A tryptophan, the second of an adjacent pair, stood out in the site on this DUF1033 family protein. With its twin and the two phenylalanines that followed it, it formed an aromatic patch, against which a nanobody was placed and then varied. The structures and binding outcomes described here were all computed, and none was measured.

Target sequence: MMYQVIEMYGDNEPWWFFEGWKDDIIDSHQFNNLADALLFYNRKLLELKSTHEIHKEHVGYLNAFWDHDDDRWCEECEDFLQQYFGLLLLKDGQVINLISNDNAPGLIANSKKYRCCKINYENNAQ

Starting nanobody: QVQLQESGGGLVQPGGSLRLSCAASGTTLSLSALGWYRQAPGKERELVASIDVLGGTKYAESVEGRFTISRDNVKNTLYLQMNSLKPEDTAMYYCRDNLLDSWGQGTQVTVSS

Predicted complex (target, then binder):
């Protein structure tokens, strides 16, 4: 089994995995077991939470962190794009399914709810 | 080996509907973020709709309110329901597993009177 703790920085939150998403990887660490991966992941999670203004988490060890003033000019968009740091934990290249009853923590009572909203999507060209 | 196979394209009149399917093997779509893309002749490939691992969705402005992306985890299949089709929707449509960066071969949608 291979677990990866991945850090990202770029135009998108990590849970979209839009084309070219691996180009945004700034650091990656591999582990043979979940316990070692979670120890490293949790240390990084705390560090990123303490150094950024905003944090959003998806179930399955997917995290975005950002600061209001951290944007980049996009010539194709003719606008500034918010930049995101990402922190992920993957098992064998896949998102971990936390809803599995046998090996997951219990359901998070206050798990984050995402708005069902429609968002204009631009600049997904190769 | 991951394989994605699109189907359900065809010729339809303006205002009509189609449902595209993307059957997957070698991967579990419930653990992936997925997308539908399209490419019209002479144009660049563009994102049409995406669905994240938790079921959150995004749509291109040009299709919002008309198209619906969905996933059937039992059948391991991604869908695109396309309603109120317009000639501008004419394109080759591709499904993509965003996590694995895997593409299908495409299915043609043609909207003409």
């Amino acid at each position: 089994m291979m677990y990866q703790v991945i850090e990202m920085y770029g135009d998108n939150e990590p849970w979209w995995f839009f084309e070219g998403w691996k180009d945004d990887i700034i650091d990656s660490h591999q582990f043979n077991n979940l316990a070692d991966a979670l120890l490293f992941y949790n240390r990084k999670l705390l560090e990123l939470k303490s150094t950024h203004e905003i944090h959003k988490e998806h179930v399955g060890y997917l995290n975005a962190f950002w600061d209001h003033d951290d944007d980049r000019w996009c010539e194709e968009c003719e606008d500034f794009l918010q930049q995101y740091f990402g922190l992920l934990l993957l098992k064998d290249g896949q998102v971990i399914n936390l809803i599995s009853n046998d090996n997951a923590p219990g359901l998070i009572a206050n798990s984050k709810k995402y708005r069902c909203c429609k968002i204009n999507y631009e600049n997904n060209a190769q | 080996q991951v394989q994605l196979q699109e189907s359900g394209g065809g010729l339809v009149q303006p205002g009509g509907s189609l449902r595209l399917s993307c059957a997957a093997s070698g991967t579990t779509l419930s653990l992936s973020a997925l997308g539908w893309y399209r490419q019209a002749p002479g144009k660049e490939r563009e994102l049409v709709a995406s669905i994240d691992v938790l079921g959150g969705t995004k749509y291109a402005e040009s299709v919002e309110g008309r198209f619906t992306i969905s996933r059937d985890n039992v059948k391991n299949t991604l869908y695109l329901q396309m309603n109120s089709l317009k000639p501008e929707d004419t394109a080759m449509y591709y499904c993509r597993d965003n996590l694995l960066d895997s593409w299908g071969q495409g299915t043609q949608v043609t909207v003409s009177s």

Residues are numbered sequentially along each chain, not by an antibody scheme. At the start, the nanobody's CDR2 lay against target W15, W16, H58 and V59, while CDR3 met W16, F17, E19, W21 and Q94. CDR1 touched target W16, F17 and N97, and framework residue L47 rested on target F18. Each mutant was made from the best design so far, called the incumbent, and compared with it.

## Mutant 1: D52N, L54I, L100N

Three mutations were made to the binder: D52N, L54I and L100N. In CDR2, D52 had rested on target W15 and W16, and L54 on target H58 and V59; in CDR3, L100 had grazed target G93 and Q94. The predicted outcome for binding was an improvement, and this mutant became the incumbent.

In a shifted pose, N52 kept both tryptophans, I54 met target W15, H58 and P105, and N100 hydrogen-bonded to target Q94. Binder V53 gained a backbone hydrogen bond with target W15, while binder R96 lost its bond to target F17. Removing a charge beside aromatic rings may have helped, though no mutation was tested separately.

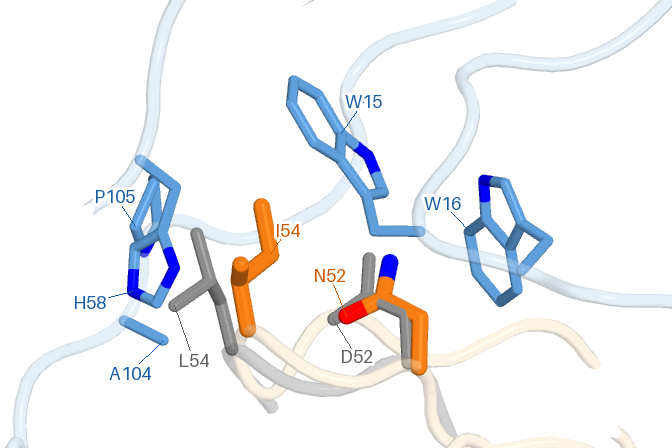
L54I and D52N near target W15, W16, H58 and P105, with the old binder laid onto the new pose (old side chains gray, new ones orange, target residues blue). Here and below, any dashes link polar atoms that lie close in one sampled model; the text counts only contacts that most of the models share.

## Mutant 2: L31R, N52V, V53Y

L31R altered a CDR1 contact with target V95 and N97, N52V the contact with the tryptophan pair, and V53Y a CDR2 contact with target W15, F17 and L62. When introduced together, they severely impaired predicted binding. No reliable pose emerged, so crowding by the larger arginine and tyrosine remained only a possibility.

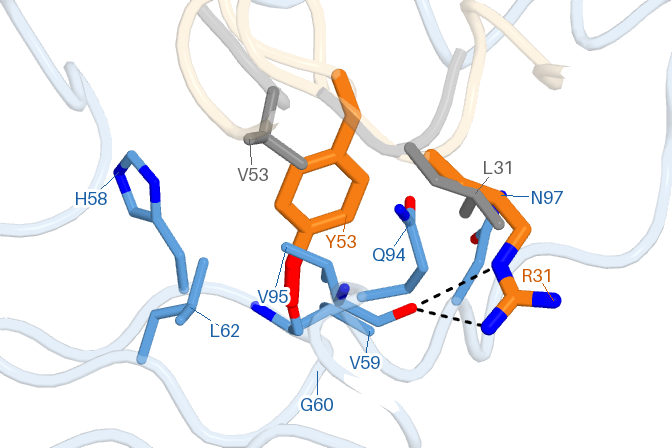
V53Y and L31R with target H58, L62, V95 and N97.

## Mutant 3: L31I, I54V

L31I reshaped the leucine lying on target V95 and N97, and I54V shortened the isoleucine on target W15, H58 and P105. Computed affinity stood below that of the incumbent. I31 retained only target N97 and V54 only target H58, suggesting that lost nonpolar contact outweighed the return of binder R96's hydrogen bond.

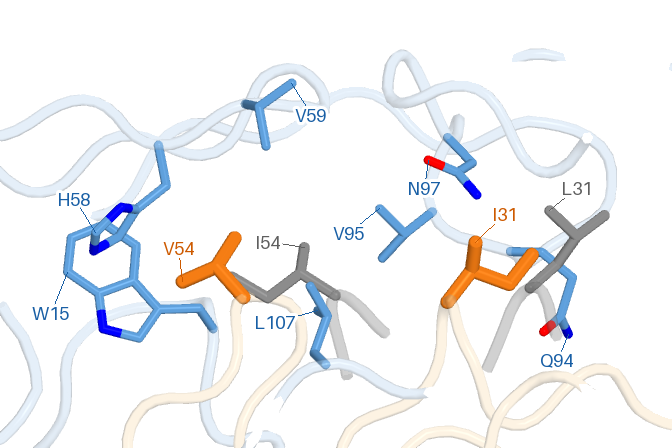
I54V and L31I with target W15, H58, V95 and N97.

## Mutant 4: L31Q

L31Q put a polar amide in place of the leucine touching target V95 and N97. The modelled effect on affinity was detrimental. Q31 only brushed target Q94 and V95, although binder L47 gained target Y114. In this setting, glutamine apparently surrendered the leucine's packing for little in return.

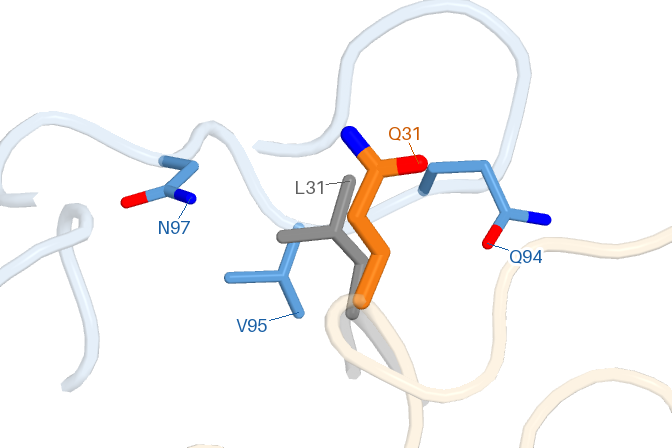
L31Q with target Q94, V95 and N97.

## Mutant 5: N98M

A single mutation, N98M, was made in CDR3, where the asparagine had hydrogen-bonded to the backbone of target W16 and leaned on F17. The predicted outcome was a steep decline in binding, with no dependable pose. Methionine's side chain cannot make the same bond, which this version of the loop may have needed.

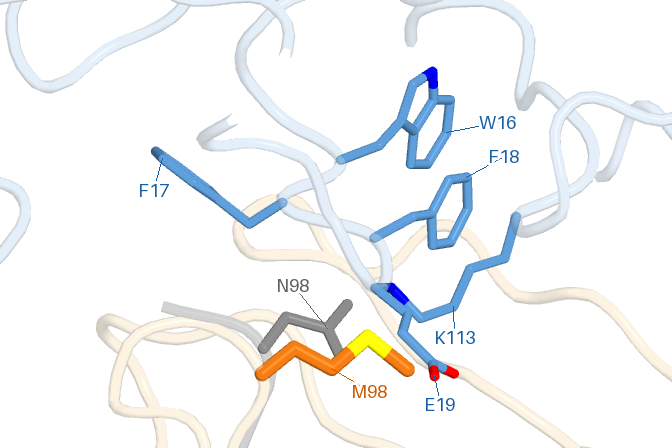
N98M with target W16, F17, F18 and E19.

## Mutant 6: I51L, V53P

I51L and V53P both lay in CDR2. I51 had scarcely reached target W16, whereas V53 had shared a backbone hydrogen bond with target W15 and touched W15, F17 and L62. Together the mutations improved predicted binding, and both were carried forward.

L51 made no lasting contact, and P53 settled on target F17 and V95. Binder L31 gained packing on target Q94 and a backbone hydrogen bond with V95, while binder N100 lost its bond to Q94. Proline lacks a backbone NH and restricts a loop, so a reseated CDR2 may have repaid the lost W15 bond, though I51L could also have contributed.

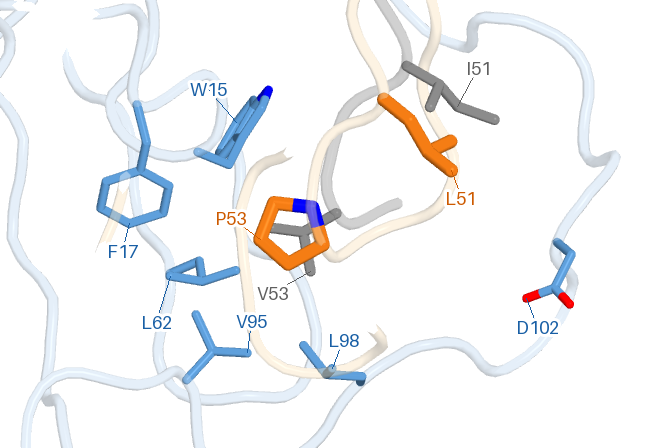
V53P and I51L with target W15, F17, L62 and V95.

## Mutant 7: L31P, L51F, N52E

L31P replaced the residue bonded to target V95, L51F one without a steady partner, and N52E the neighbor of target W15 and W16. Predicted affinity fell far below the incumbent's. The nanobody took a different pose, with F51 on target F18 and Y121, E52 just reaching them, and P31 out of contact. Proline's backbone constraints, added bulk or the new charge could each have unsettled the earlier arrangement.

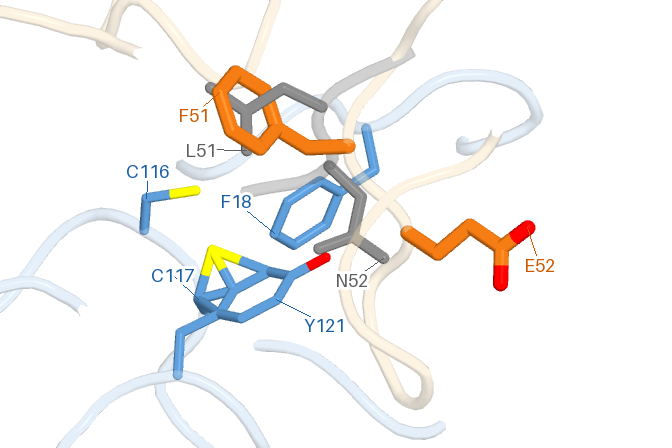
N52E and L51F with target F18 and Y121, the old binder laid onto the new pose.

## Mutant 8: N52E

N52E alone put an acid where asparagine had lain against target W15 and W16. The computed effect on affinity was unfavorable. E52 kept both tryptophans and added a hydrogen bond to target H58, but binder I54 lost target W15. The new bond probably did not cover that loss and the cost of partly burying a carboxylate.

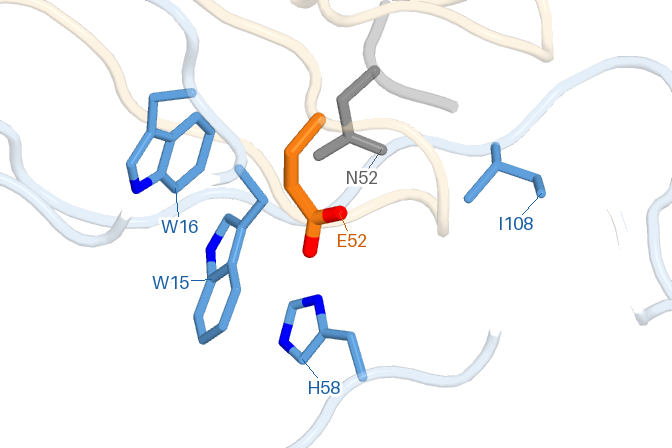
N52E with target W15, W16 and H58.

## Mutant 9: N52D, I54F

N52D restored aspartate beside the target's tryptophans, and I54F enlarged the residue on target W15 and H58. The outcome was a large decline in predicted binding. D52 hydrogen-bonded to target H58, and F54 spread over target H58, V59, L62 and V95 but left W15; binder L31 lost target Q94. As with N52E, an acid at 52 coincided with position 54 leaving W15, and either may have been costly.

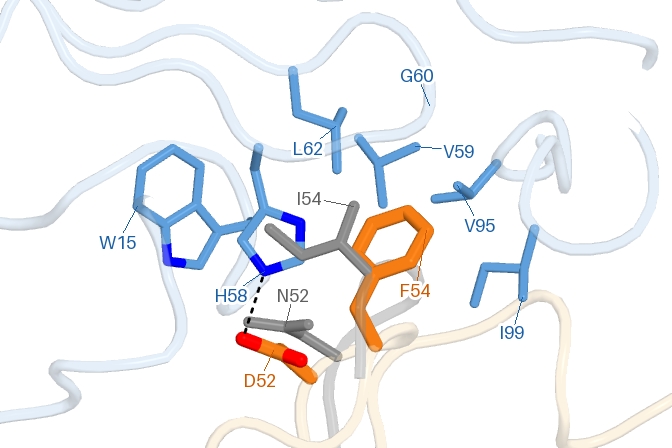
I54F and N52D with target W15, H58, V59, L62 and V95.

## Mutant 10: L31Q

L31Q was made in the incumbent carrying L51 and P53, where L31 touched target Q94 and shared a backbone hydrogen bond with V95. Introduced into this binder, it improved predicted binding and was retained.

Q31 kept the backbone bond, and binder N100 regained its hydrogen bond to target Q94. The same mutation had been unfavorable earlier. With position 31 now held through its main chain, leucine's packing had plausibly become dispensable.

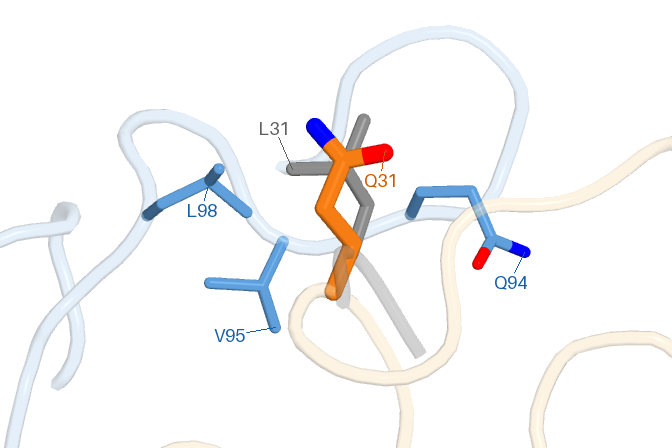
L31Q with target Q94, V95 and L98.

## Mutant 11: S30T, S32P

S30T and S32P flanked Q31 in CDR1, where S30 had had no regular partner and S32 had skimmed target Q94. Modelled affinity stood far below that of the incumbent. T30 grazed target L98, P32 made no steady contact, and binder Q31 lost its bond with target V95. Proline may have bent the neighboring backbone out of register.

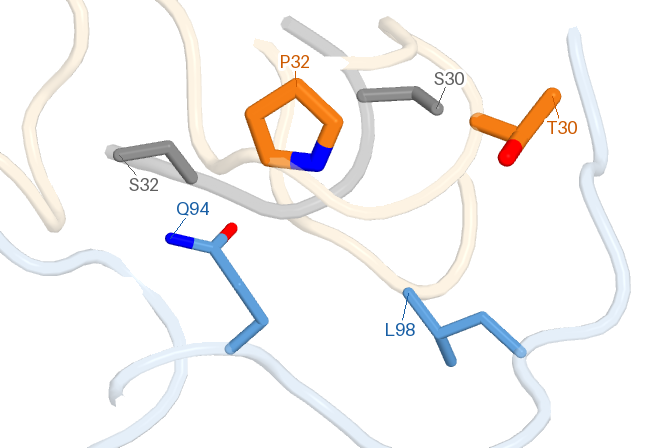
S30T and S32P with target Q94 and L98.

## Mutant 12: R96Y, N98M

R96Y and N98M changed CDR3, where R96 had lain on target E19 and N98 by now bonded to the backbone of target F17. Essentially no effect on affinity was predicted, and the incumbent stayed. Y96 hardly reached E19, while M98 packed against target F17 and F18. That packing may have replaced the hydrogen bond. Either R96Y or the intervening mutations could explain the contrast with the earlier N98M.

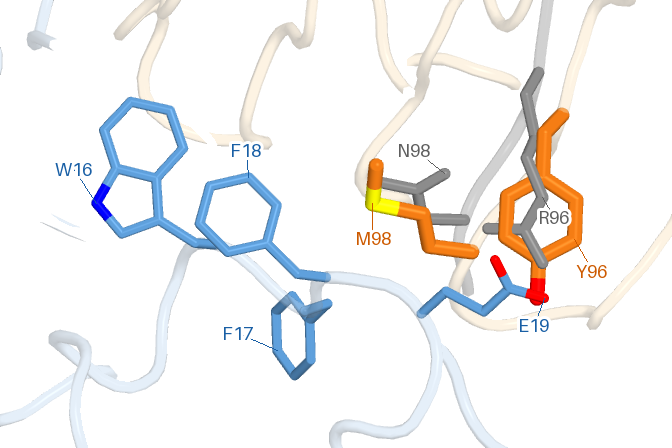
N98M and R96Y with target F17, F18 and E19.

## Mutant 13: Q31Y, N52V, K58S

The binder received Q31Y, N52V and K58S. Q31 had bonded to target V95, N52 had touched both tryptophans, and K58 in CDR2 had lain on target W16. The predicted outcome was a sharp decline in binding. No trustworthy pose was available to explain it, though altering two partners of W16 at once was a plausible cause.

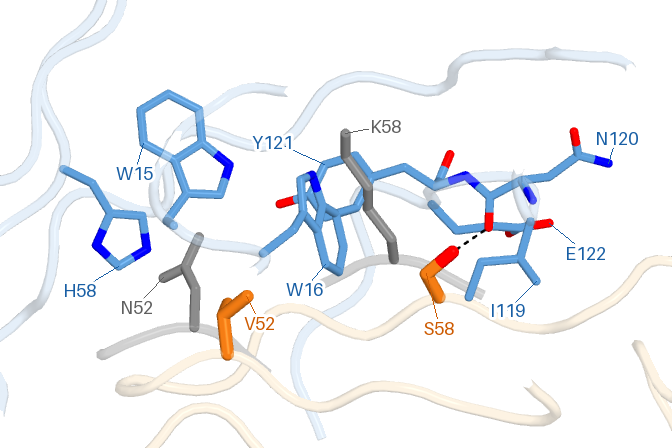
K58S and N52V with target W15, W16, H58 and Y121.

## Mutant 14: T57Y, K58R

T57Y and K58R enlarged adjacent CDR2 residues, the first at the edge of target W16 and the second against it. Together they impaired predicted binding.

Y57 reached target P105 and G106. R58 kept W16 and added hydrogen bonds with target N12 and Y114 and a salt bridge with E13, but approached target K113. Repulsion from that lysine, and the cost of stripping water from polar groups, may have outweighed the added contacts.

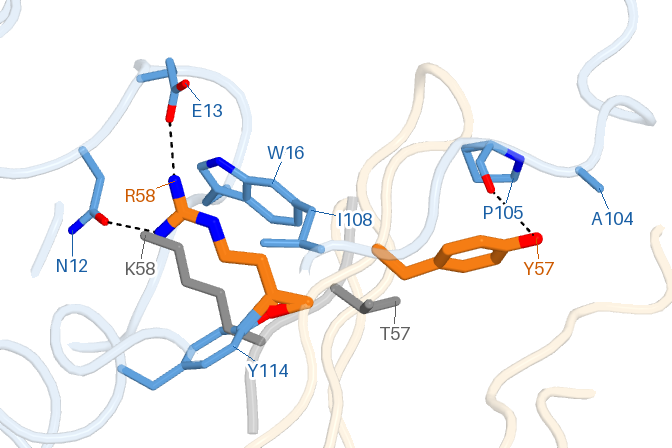
K58R and T57Y with target N12, E13, W16, P105 and Y114.

## Mutant 15: Q31N, A33V

In CDR1, Q31N shortened the residue bonded to target V95, and A33V enlarged the alanine on target F17. Expected affinity stood far below the incumbent's, and the pose was uncertain. Valine may have been too large for the space beside F17, but its effect was not isolated.

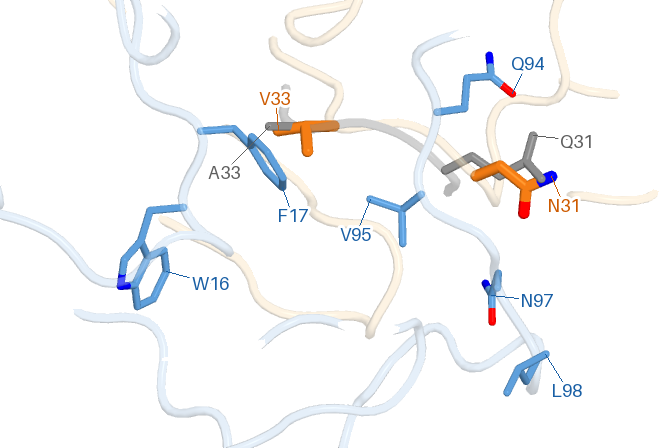
Q31N and A33V with target W16, F17, Q94 and V95.

## Mutant 16: Q31I, S32Y

Q31I placed a branched side chain at the backbone link to target V95, and S32Y replaced the serine lightly touching target Q94. The computed effect on affinity was strongly detrimental. Without a credible pose, no contacts could account for it; the loop may not have accommodated the extra bulk.

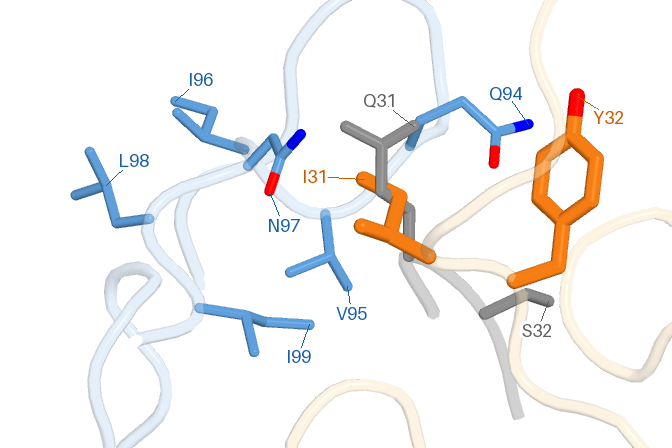
Q31I and S32Y with target Q94, V95, N97 and L98.

## Mutant 17: G55H

One mutation, G55H, was made at a CDR2 glycine in glancing contact with target N101 and A104. The outcome was a large decline in predicted binding, and no pose could be assigned with confidence. Glycine fits tight spaces and allows unusual backbone angles, and either property may have mattered here.

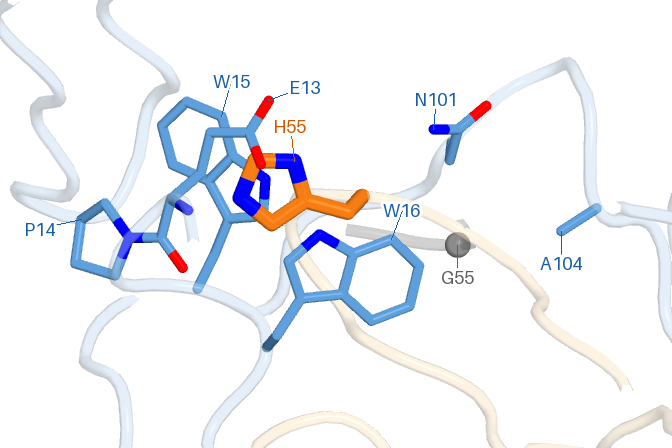
G55H with target W15, W16, N101 and A104, the mutant laid onto the earlier design's pose.

## Mutant 18: T28I, N98D, N100T

T28I changed a CDR1 residue with no steady contact, while N98D and N100T changed the asparagines bonded to target F17 and Q94, respectively. In combination they greatly impaired modelled binding. Both bonds disappeared, and binder L99 left Q94. New hydrogen bonds, from binder T27 and the I28 backbone to target Q94 and from the D98 backbone to target W21, seemed poor substitutes.

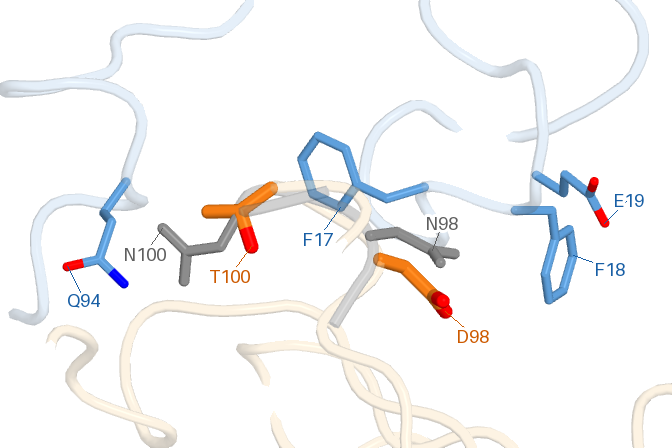
N98D and N100T with target F17, E19 and Q94.

## Mutant 19: I54F, G55K

I54F enlarged the residue on target W15 and H58, and G55K added a long, charged side chain near target N101 and A104. Predicted affinity stood far below that of the incumbent. No convincing pose emerged, but the result agreed with earlier signs that this CDR2 turn tolerated little added bulk.

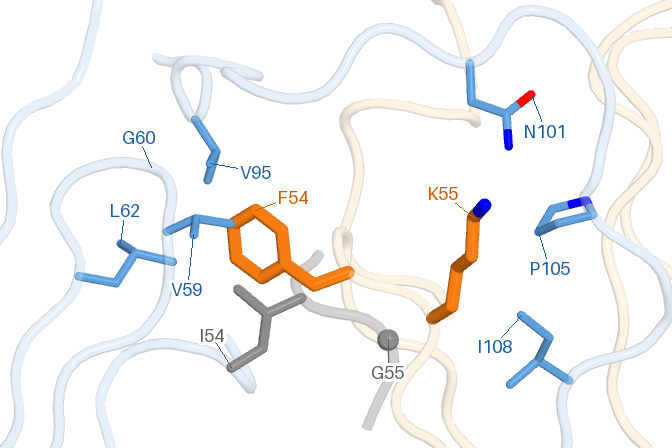
I54F and G55K with target V59, L62, N101 and P105.

## The resulting design

The best design was mutant 10, carrying L31Q, I51L, D52N, V53P, L54I and L100N. Its predicted binding was far better than the starting nanobody's, and its interface was modelled with moderate confidence.

Final sequence: QVQLQESGGGLVQPGGSLRLSCAASGTTLSQSALGWYRQAPGKERELVASLNPIGGTKYAESVEGRFTISRDNVKNTLYLQMNSLKPEDTAMYYCRDNLNDSWGQGTQVTVSS

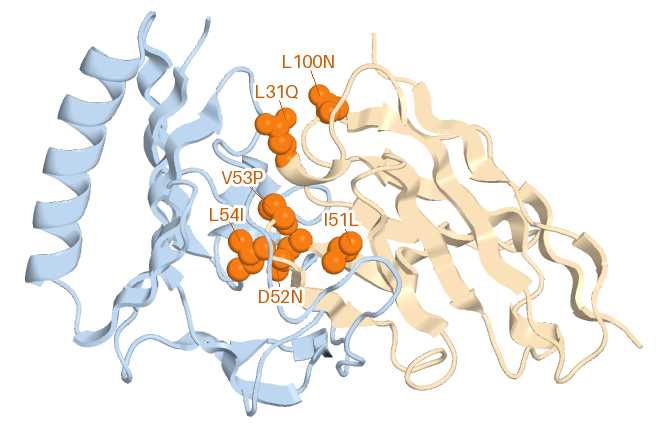
The whole final complex, with the target pale blue, the binder pale orange and the side chains that differ from the start as orange spheres.

## What the predictions favored

The predictions favored a close fit around the target's aromatic patch. Binder N52, I54 and K58 covered the two tryptophans; binder A33, P53 and L99 surrounded target F17; and binder L47 and S50 met target F18. The preferred CDR2 combined a neutral amide at 52, proline at 53 alongside leucine at 51, isoleucine at 54, glycine at 55 and lysine at 58. Hydrogen bonds completed the fit, from the backbone of binder Q31 to target V95, and from the amides of binder N98 and N100 to the target's F17 backbone and Q94.

The predictions disfavored glutamate at 52 and histidine at 55, each tested alone. Combined mutations also argued, less directly, against aspartate or valine at 52, a smaller or aromatic residue at 54, proline at 31 or 32, and extra bulk at 32, 33 or 57 and 58. Additional contacts did not reliably raise computed affinity, and the value of glutamine at 31 or methionine at 98 depended on the rest of the binder.